Some protein surfaces offer a binder one clear foothold. This one offers two kinds at once: a greasy strip that rewards close, water-excluding contact, and a scatter of charged side chains, both acidic and basic, around it. A binder has to cover the first without mismatching the second. The surface belongs to the chemotaxis protein CheC from a Clostridia bacterium, part of the machinery that bacteria use to steer their swimming.

Target sequence: MKISQMKYDILKEVFNIGVGKSASMLSEIVKKRVLLNVPHLELICYENGPVNPLPEAIWKGTLVVSSICFRDKLAGEANLIFPADKMRQFLNLCQGEGQECYLYDLEFDDIDLDIIKEVGNIVLNSIVGELGNFLCLELNYSLPQVKLLSRQEIMANRQNQDYLYRLVLYITFVISDTEINGAIIMDLTLNSLNEIINILDKMEVDLYE

The binder is a small protein of 73 residues, built from three helices. Starting binder sequence: SPAERLVVIVRRVLRRRGIPGYAEIAARLERVARRFEEELDASDGSSDEDSDRAFAALLREAVRILKRMAREE

Backbone model:
């Protein structure tokens, strides 16, 4: 299976719109500018074993992962990822400049988890929703979940599934005037990928002629 | 609107490939719309017809926007 450069370009532009919305919404929540890198879109083949698109040098240690799953005609998973040691700083920005005394920075209470879930829901729905809008597909979302995972654990579920190919979107960002960095990783199931490719194949034939 | 977003996407993609005029982009997108409409007529009874019909309509609205832009050019 191959994806032409035109198909990648179309999908990147769709995701650029959703990512822009996400950055704007996140900036309003944290009261700071969010600086995005250009999205990286890659077709990953698992035929020859596991592949982890998250750079090890950047995503060390425990990560806080806010996730939504979507299904039906367009199926996959979207994840908002923060280093756990930066998550307390992030939460303080979300709640305003109030300061609370905590014994352990890596312990998150129910209020913390609700904030992380809601931020993830807002950010991730903007990106996935733009793909659905482009394809004229309605999406069904799972309840948002938050987990503490390592880099390897995040990808383990995808690498243990019976998929030959997955389309993976990877985006990094930094919150201005802070050291808070984060990532968004989204992947699509093989069935969703085939649906998208069929539509883009038809478009490409007539756009190039 | 969804049609306006489609216009932006298609224009950006085709401009990188040296197709800058709105009239030419509109003509190409109209061929795309016709292909999707023809496949709708042939598919009869598909469970995906509502989504396919919505996408064909989106394409036609985007073509209309591009033709308007071409007249203003």
């Amino acid at each position: 299976m191959k994806i032409s450069q035109m198909k990648y370009d179309i999908l990147k532009e769709v995701f650029n719109i959703g990512v822009g919305k996400s950055a704007s919404m996140l900036s309003e929540i944290v009261k700071k500018r969010v600086l995005l890198n250009v999205p990286h879109l890659e077709l990953i083949c698992y035929e020859n074993g596991p592949v982890n698109p998250l750079p090890e040098a950047i995503w060390k240690g425990t990560l806080v992962v806010s996730s939504i799953c979507f299904r039906d005609k367009l199926a996959g998973e979207a994840n908002l990822i923060f280093p756990a040691d930066k998550m307390r700083q992030f939460l303080n920005l979300c709640q305003g400049e109030g300061q609370e005394c905590y014994l352990y920075d890596l312990e998150f209470d129910d209020i913390d988890l609700d904030i992380i879930k809601e931020v993830g829901n807002i950010v991730l729905n903007s990106i996935v929703g733009e793909l659905g809008n482009f394809l004229c597909l309605e999406l069904n979302y799972s309840l948002p979940q938050v987990k503490l995972l390592s880099r390897q654990e995040i990808m383990a579920n995808r690498q243990n599934q019976d998929y030959l190919y997955r389309l993976v979107l990877y985006i990094t960002f930094v919150i201005s005037d802070t050291e808070i960095n984060g990532a968004i990783i989204m992947d699509l199931t093989l069935n969703s990928l085939n649906e998208i490719i069929n539509i883009l194949d038809k478009m490409e034939v007539d756009l190039y002629e | 609107s969804p049609a306006e977003r489609l216009v932006v996407i298609v224009r950006r993609v085709l401009r990188r490939r040296g197709i800058p005029g709105y009239a030419e982009i509109a003509a190409r997108l109209e061929r795309v719309a016709r292909r999707f409409e023809e496949e709708l007529d042939a598919s009869d009874g598909s469970s995906d017809e509502d989504s396919d019909r919505a996408f064909a309509a989106l394409l036609r609205e985007a073509v209309r926007i591009l033709k308007r832009m071409a007249r203003e050019e």

Every structure and every outcome described here is a computer prediction, and only experiments could confirm the effects on binding.

In the starting model, the binder's helix 1 lies along target residues Met6 to Ile17 and reaches Phe134. Helix 2 covers the stretch from Ile199 to Tyr208, and helix 3 sits near Lys73, Leu135 and Cys136. This starting design is the first reference, and each candidate is compared with the best design so far.

What happens when a greasy contact in helix 2 and another in helix 3 both become polar, through V32T and F55D? The pair is predicted to impair binding severely, and the reference stays. In the reference, the binder's Val32 packs against the target's Met203, Asp206 and Leu207, while Phe55 covers Leu135, Cys136 and Ile199. The candidate has no reliably modelled bound arrangement, so its new contacts can't be read. A likely reason is that a polar threonine and a charged aspartate suit these largely greasy surroundings poorly, though the test can't divide the blame between them.

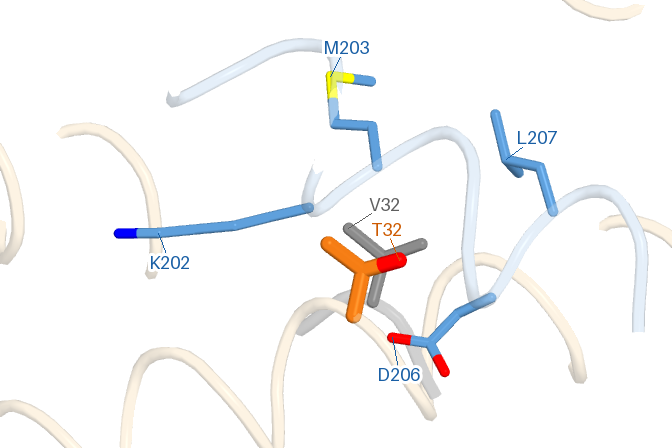
V32T, laid onto the earlier design's pose, with the old side chain in gray, the new one in orange and the target's Lys202, Met203, Asp206 and Leu207 in blue. The close-ups each come from a single predicted structure, whose polar contacts are dashed; a bond that most other predictions lack is treated as absent in the text.

Can the middle of helix 1 accept a proline, as in V13P? This mutation, too, is predicted to impair binding by a wide margin, so the reference is unchanged. Val13 sits against the target's Met6, Asp9 and Ile10, and once again the candidate yields no trustworthy pose to compare. Proline tends to break or kink a helix when placed inside it, so the damage probably reaches beyond the loss of one small greasy side chain.

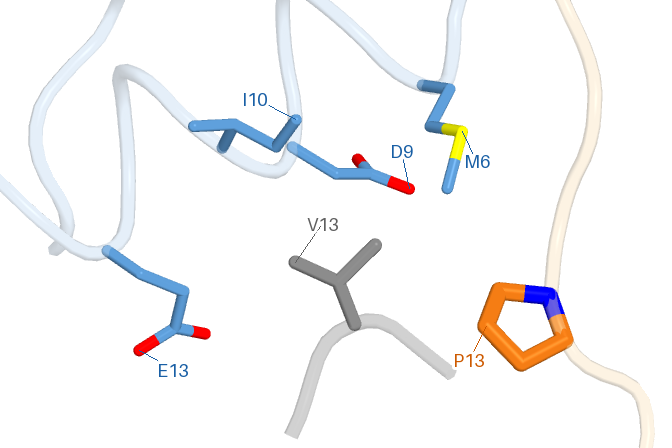
V13P, laid onto the earlier design's pose, beside the target's Met6, Asp9, Ile10 and Glu13.

Does helix 2 need arginine at position 31, or will another positive residue do? The next candidate combines R31K with D52L, a mutation in helix 3, and is predicted to improve binding. It becomes the new reference. Arg31 packs on the target's Asp206 and hydrogen-bonds to its backbone; Lys31 keeps the packing but loses that hydrogen bond. Residue 52 has no steady target contact either before or after. The contacts therefore don't explain the gain, and the two mutations can't be credited separately.

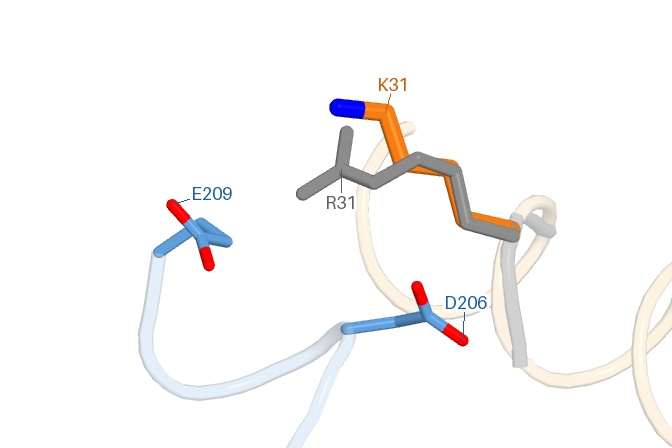
R31K beside the target's Asp206 and Glu209.

How much does one added hydroxyl matter at position 55? With F55Y, the candidate comes out behind in the prediction, and the reference holds. Phe55 now packs on the target's Leu135, Cys136, Ile199 and Met203. Tyr55 keeps the first three and gains a hydrogen bond to the backbone of Phe134, but its contact with Met203 disappears. Elsewhere, the binder's Asp48 loses its salt bridge with Lys73, and Ile9 and Phe36 each lose a greasy contact. The new hydrogen bond apparently doesn't repay those losses.

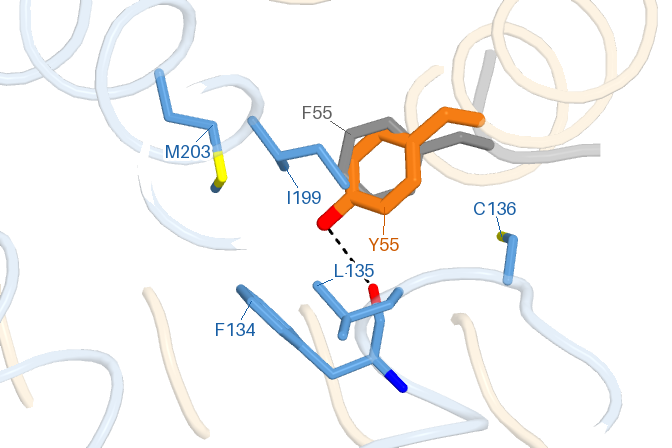
F55Y beside the target's Phe134, Leu135, Cys136, Ile199 and Met203.

If polarity is unwelcome there, is a purely greasy but smaller side chain acceptable? F55I is also predicted to impair binding, and the reference remains in place. Ile55 still packs on Leu135, Cys136 and Ile199, but like tyrosine it loses Met203. Isoleucine is smaller than phenylalanine and has no aromatic ring, so it may simply fill this spot less completely.

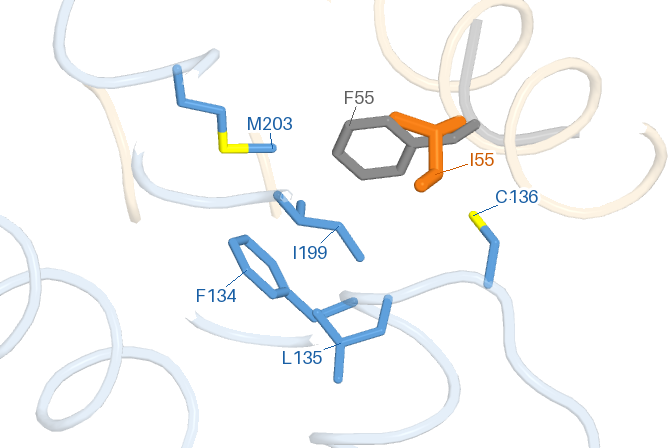
F55I beside the target's Phe134, Leu135, Cys136, Ile199 and Met203.

What if two larger side chains, one charged and one aromatic, are both replaced by isoleucine? The candidate with R17I and F36I falls behind the reference in the prediction and is set aside. In helix 1, Arg17 forms a salt bridge with the target's Asp9 and packs on Met6 and Tyr208; Ile17 keeps only the Tyr208 contact. In helix 2, Phe36 packs on Lys202 and Met203, while Ile36 keeps only Lys202. The binder's Arg16 picks up a salt bridge with Asp9, yet the total is still worse. Losing a positive charge beside an acid is a plausible cause, but the shared test can't separate it from the loss at position 36.

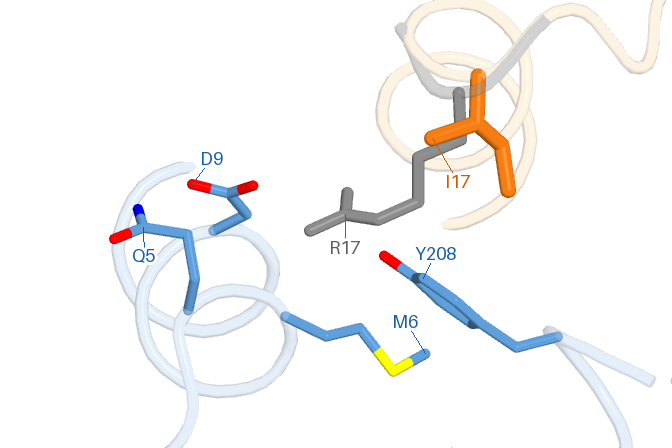
R17I beside the target's Gln5, Met6, Asp9 and Tyr208.

Does the sign of the charge matter at position 35 of helix 2? The answer from R35D is a predicted impairment of binding, leaving the reference as it was. Arg35 forms a salt bridge with the target's Asp206 and packs on Lys202 and Val205. Asp35 loses all of that and places a second negative charge close to Asp206. Repulsion between like charges is the natural inference.

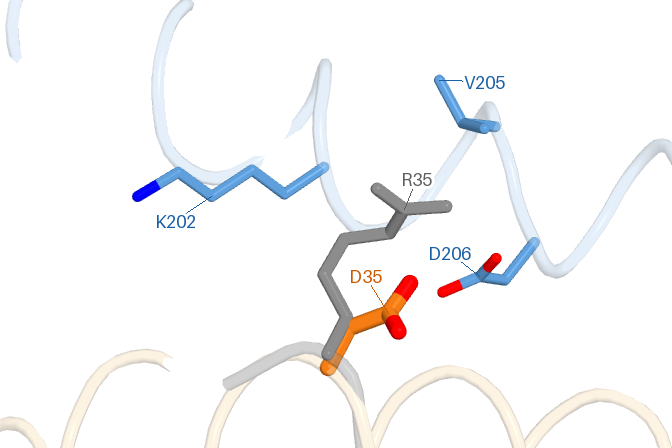
R35D beside the target's Lys202, Val205 and Asp206.

Is lysine an adequate stand-in for arginine at position 28, when Asp48 is also neutralised? The candidate carrying R28K and D48N is predicted to impair binding, so neither mutation is carried forward. Arg28, in helix 2, hydrogen-bonds to the backbone of the target's Leu207 and Tyr208 and packs on Leu207 and Glu209. Lys28 retains only its Leu207 contacts. In helix 3, Asn48 gives up the salt bridge that Asp48 makes with Lys73. Either loss could contribute, and this candidate alone can't say which matters more.

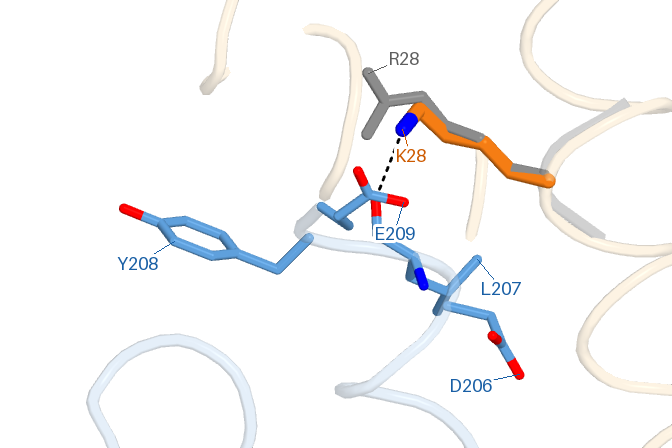
R28K beside the target's Asp206, Leu207, Tyr208 and Glu209.

Can one greasy side chain replace another against Phe134? With L6M in helix 1, the candidate comes out ahead in the prediction and becomes the reference. Leu6 packs on the target's Phe134, and so does Met6 of the binder. Around it, Arg16 gains a salt bridge with Asp9, while Phe36 loses its contact with Met203. Methionine's longer, flexible side chain may suit the aromatic surface slightly better, but the listed contacts hardly account for the gain.

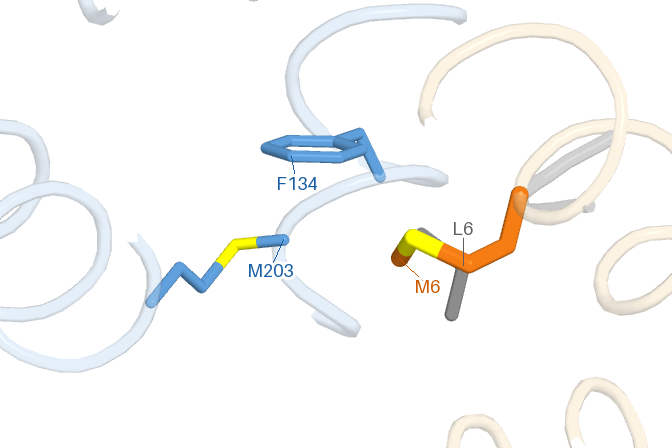
L6M beside the target's Phe134 and Met203.

What becomes of helix 2 when R35L and F36I arrive together? Binding is predicted to be impaired, and the reference is kept. Leu35 has only a faint contact with Asp206, having lost the salt bridge and the packing on Lys202 and Val205. Ile36 keeps Lys202 but loses Ile199. The binder's Lys31 gains a salt bridge with Asp206, evidently without making up the difference. Loss of charge pairing at position 35 is a reasonable suspect, though the smaller side chain at 36 may share the blame.

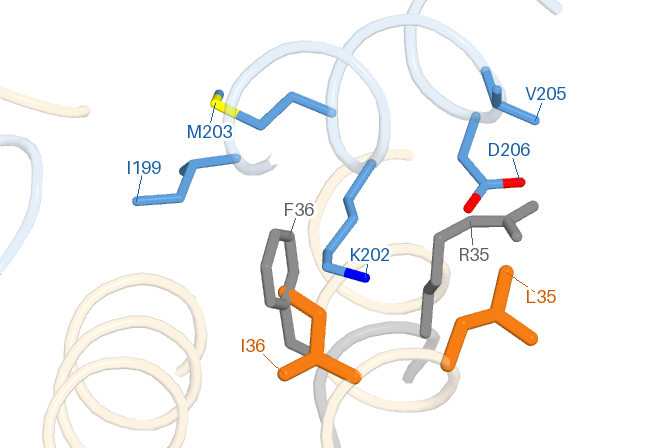
R35L and F36I beside the target's Ile199, Lys202, Met203, Val205 and Asp206.

Position 5 of helix 1 lies between a target base and a target acid, so which charge fits better? R5D is predicted to improve binding and supplies the next reference. Arg5 pairs with the target's Glu130 but sits close to the like-charged Lys21. Asp5 reverses this: it pairs with Lys21 and sits near the like-charged Glu130, while still packing on Ile17. Removing the positive charge near Lys21 may help, although one clash is traded for another. Small packing gains also appear at the binder's Val8, Phe36 and Phe55.

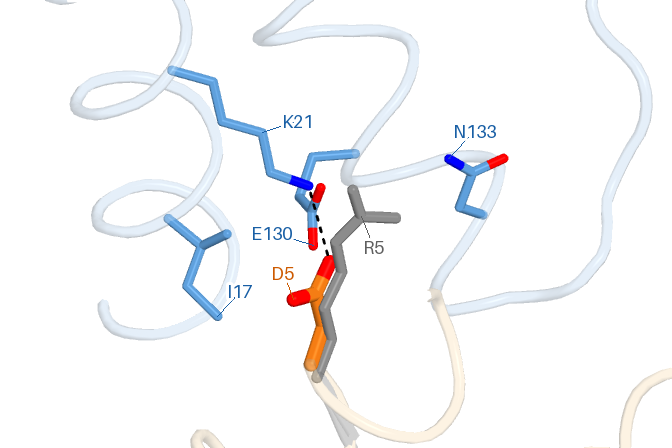
R5D beside the target's Ile17, Lys21, Glu130 and Asn133.

Does the salt bridge from Asp48 earn its place when tested alone? D48N leaves predicted binding about the same, and the reference is retained. Asp48 pairs with the target's Lys73, whereas Asn48 has no steady contact. A pairing made by a single residue in helix 3 may add little here. The result also makes R28K the likelier source of the earlier loss, though the reference has changed since then.

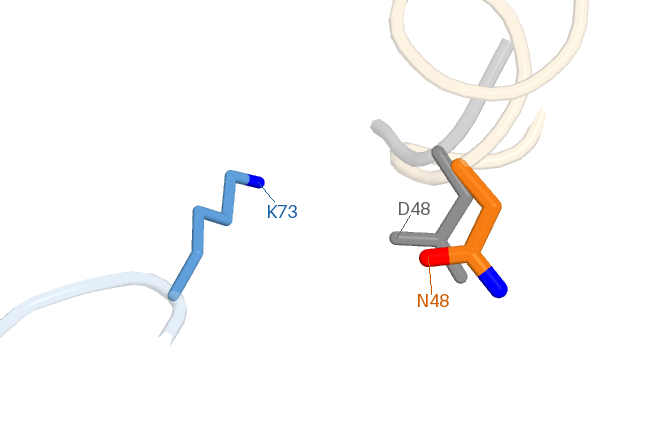
D48N beside the target's Lys73.

Does position 5 need its new negative charge at all? D5A comes out level with the reference, which stays. Ala5 loses the salt bridge with Lys21 and only grazes Ile17 and Glu130. Since a neutral residue does about as well, the benefit of R5D may owe more to losing arginine than to gaining aspartate.

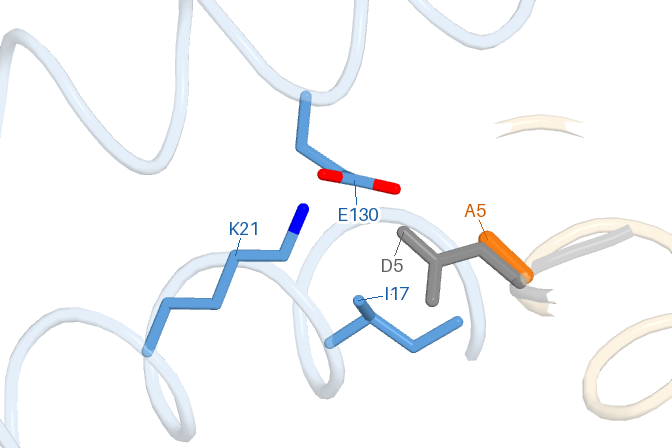
D5A beside the target's Ile17, Lys21 and Glu130.

Can the start of helix 1 gain from a polar neighbour for Asn133? P2N makes no clear difference to predicted binding, so the reference carries on. Pro2 makes only slight contact with the target's Asn133, while Asn2 packs on it more firmly. That extra contact seems to be worth little.

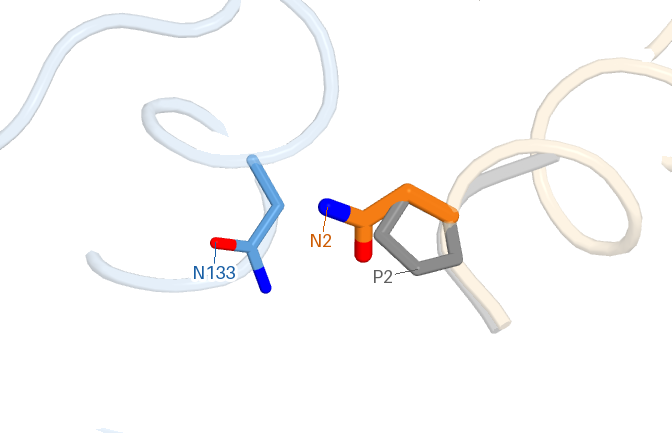
P2N beside the target's Asn133.

And does a slightly smaller greasy residue suffice beside Cys136? L58V performs about as well as the reference in the prediction and doesn't replace it. Leu58, in helix 3, packs on Cys136; Val58 makes only light contact. The small trim appears to be tolerated.

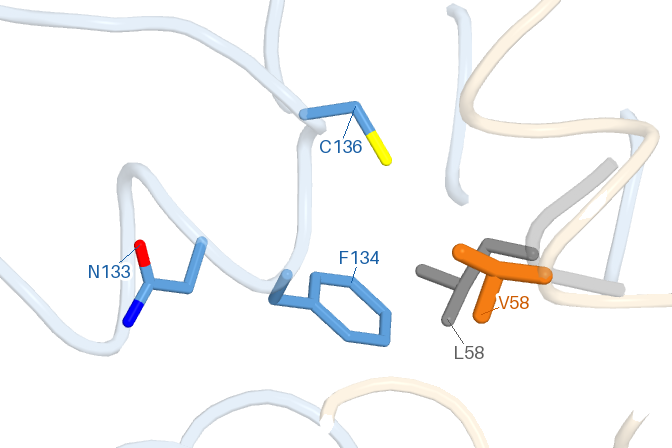
L58V beside the target's Asn133, Phe134 and Cys136.

The best design overall is therefore the reference that carries R5D, L6M, R31K and D52L, and it is predicted to bind far better than the start. Final binder sequence: SPAEDMVVIVRRVLRRRGIPGYAEIAARLEKVARRFEEELDASDGSSDEDSLRAFAALLREAVRILKRMAREE

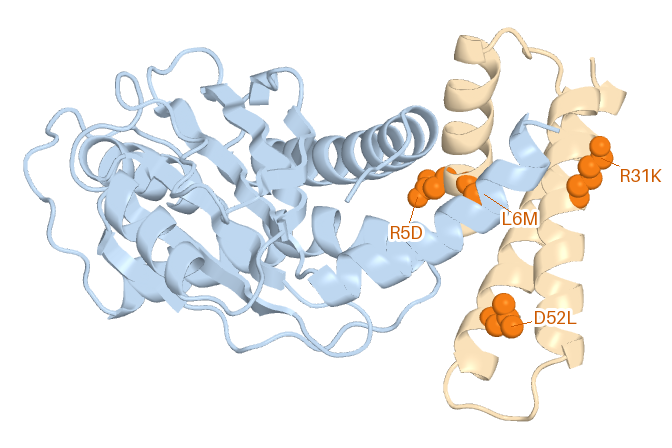
The whole final complex, with the target in pale blue, the binder in pale orange and the side chains that differ from the start as orange spheres.

What does this target want from a binder? The predictions favor a large, purely greasy aromatic at position 55, facing Leu135, Cys136, Ile199 and Met203; tyrosine and isoleucine both fall short. They favor an unbroken helix 1, with a greasy residue at position 6 against Phe134 and no proline at position 13. Near Asp206, position 35 calls for a positive charge, most clearly not a negative one. Arginine also looks worth keeping at positions 17 and 28, and phenylalanine at 36, but those lessons come from paired mutations and remain tentative, as does the case for valine at 32. Position 31 accepts lysine. At position 5, arginine is best avoided near Lys21, while aspartate and alanine serve about equally. Positions 2, 48 and 58 appear forgiving, so they are poor places to look for large gains.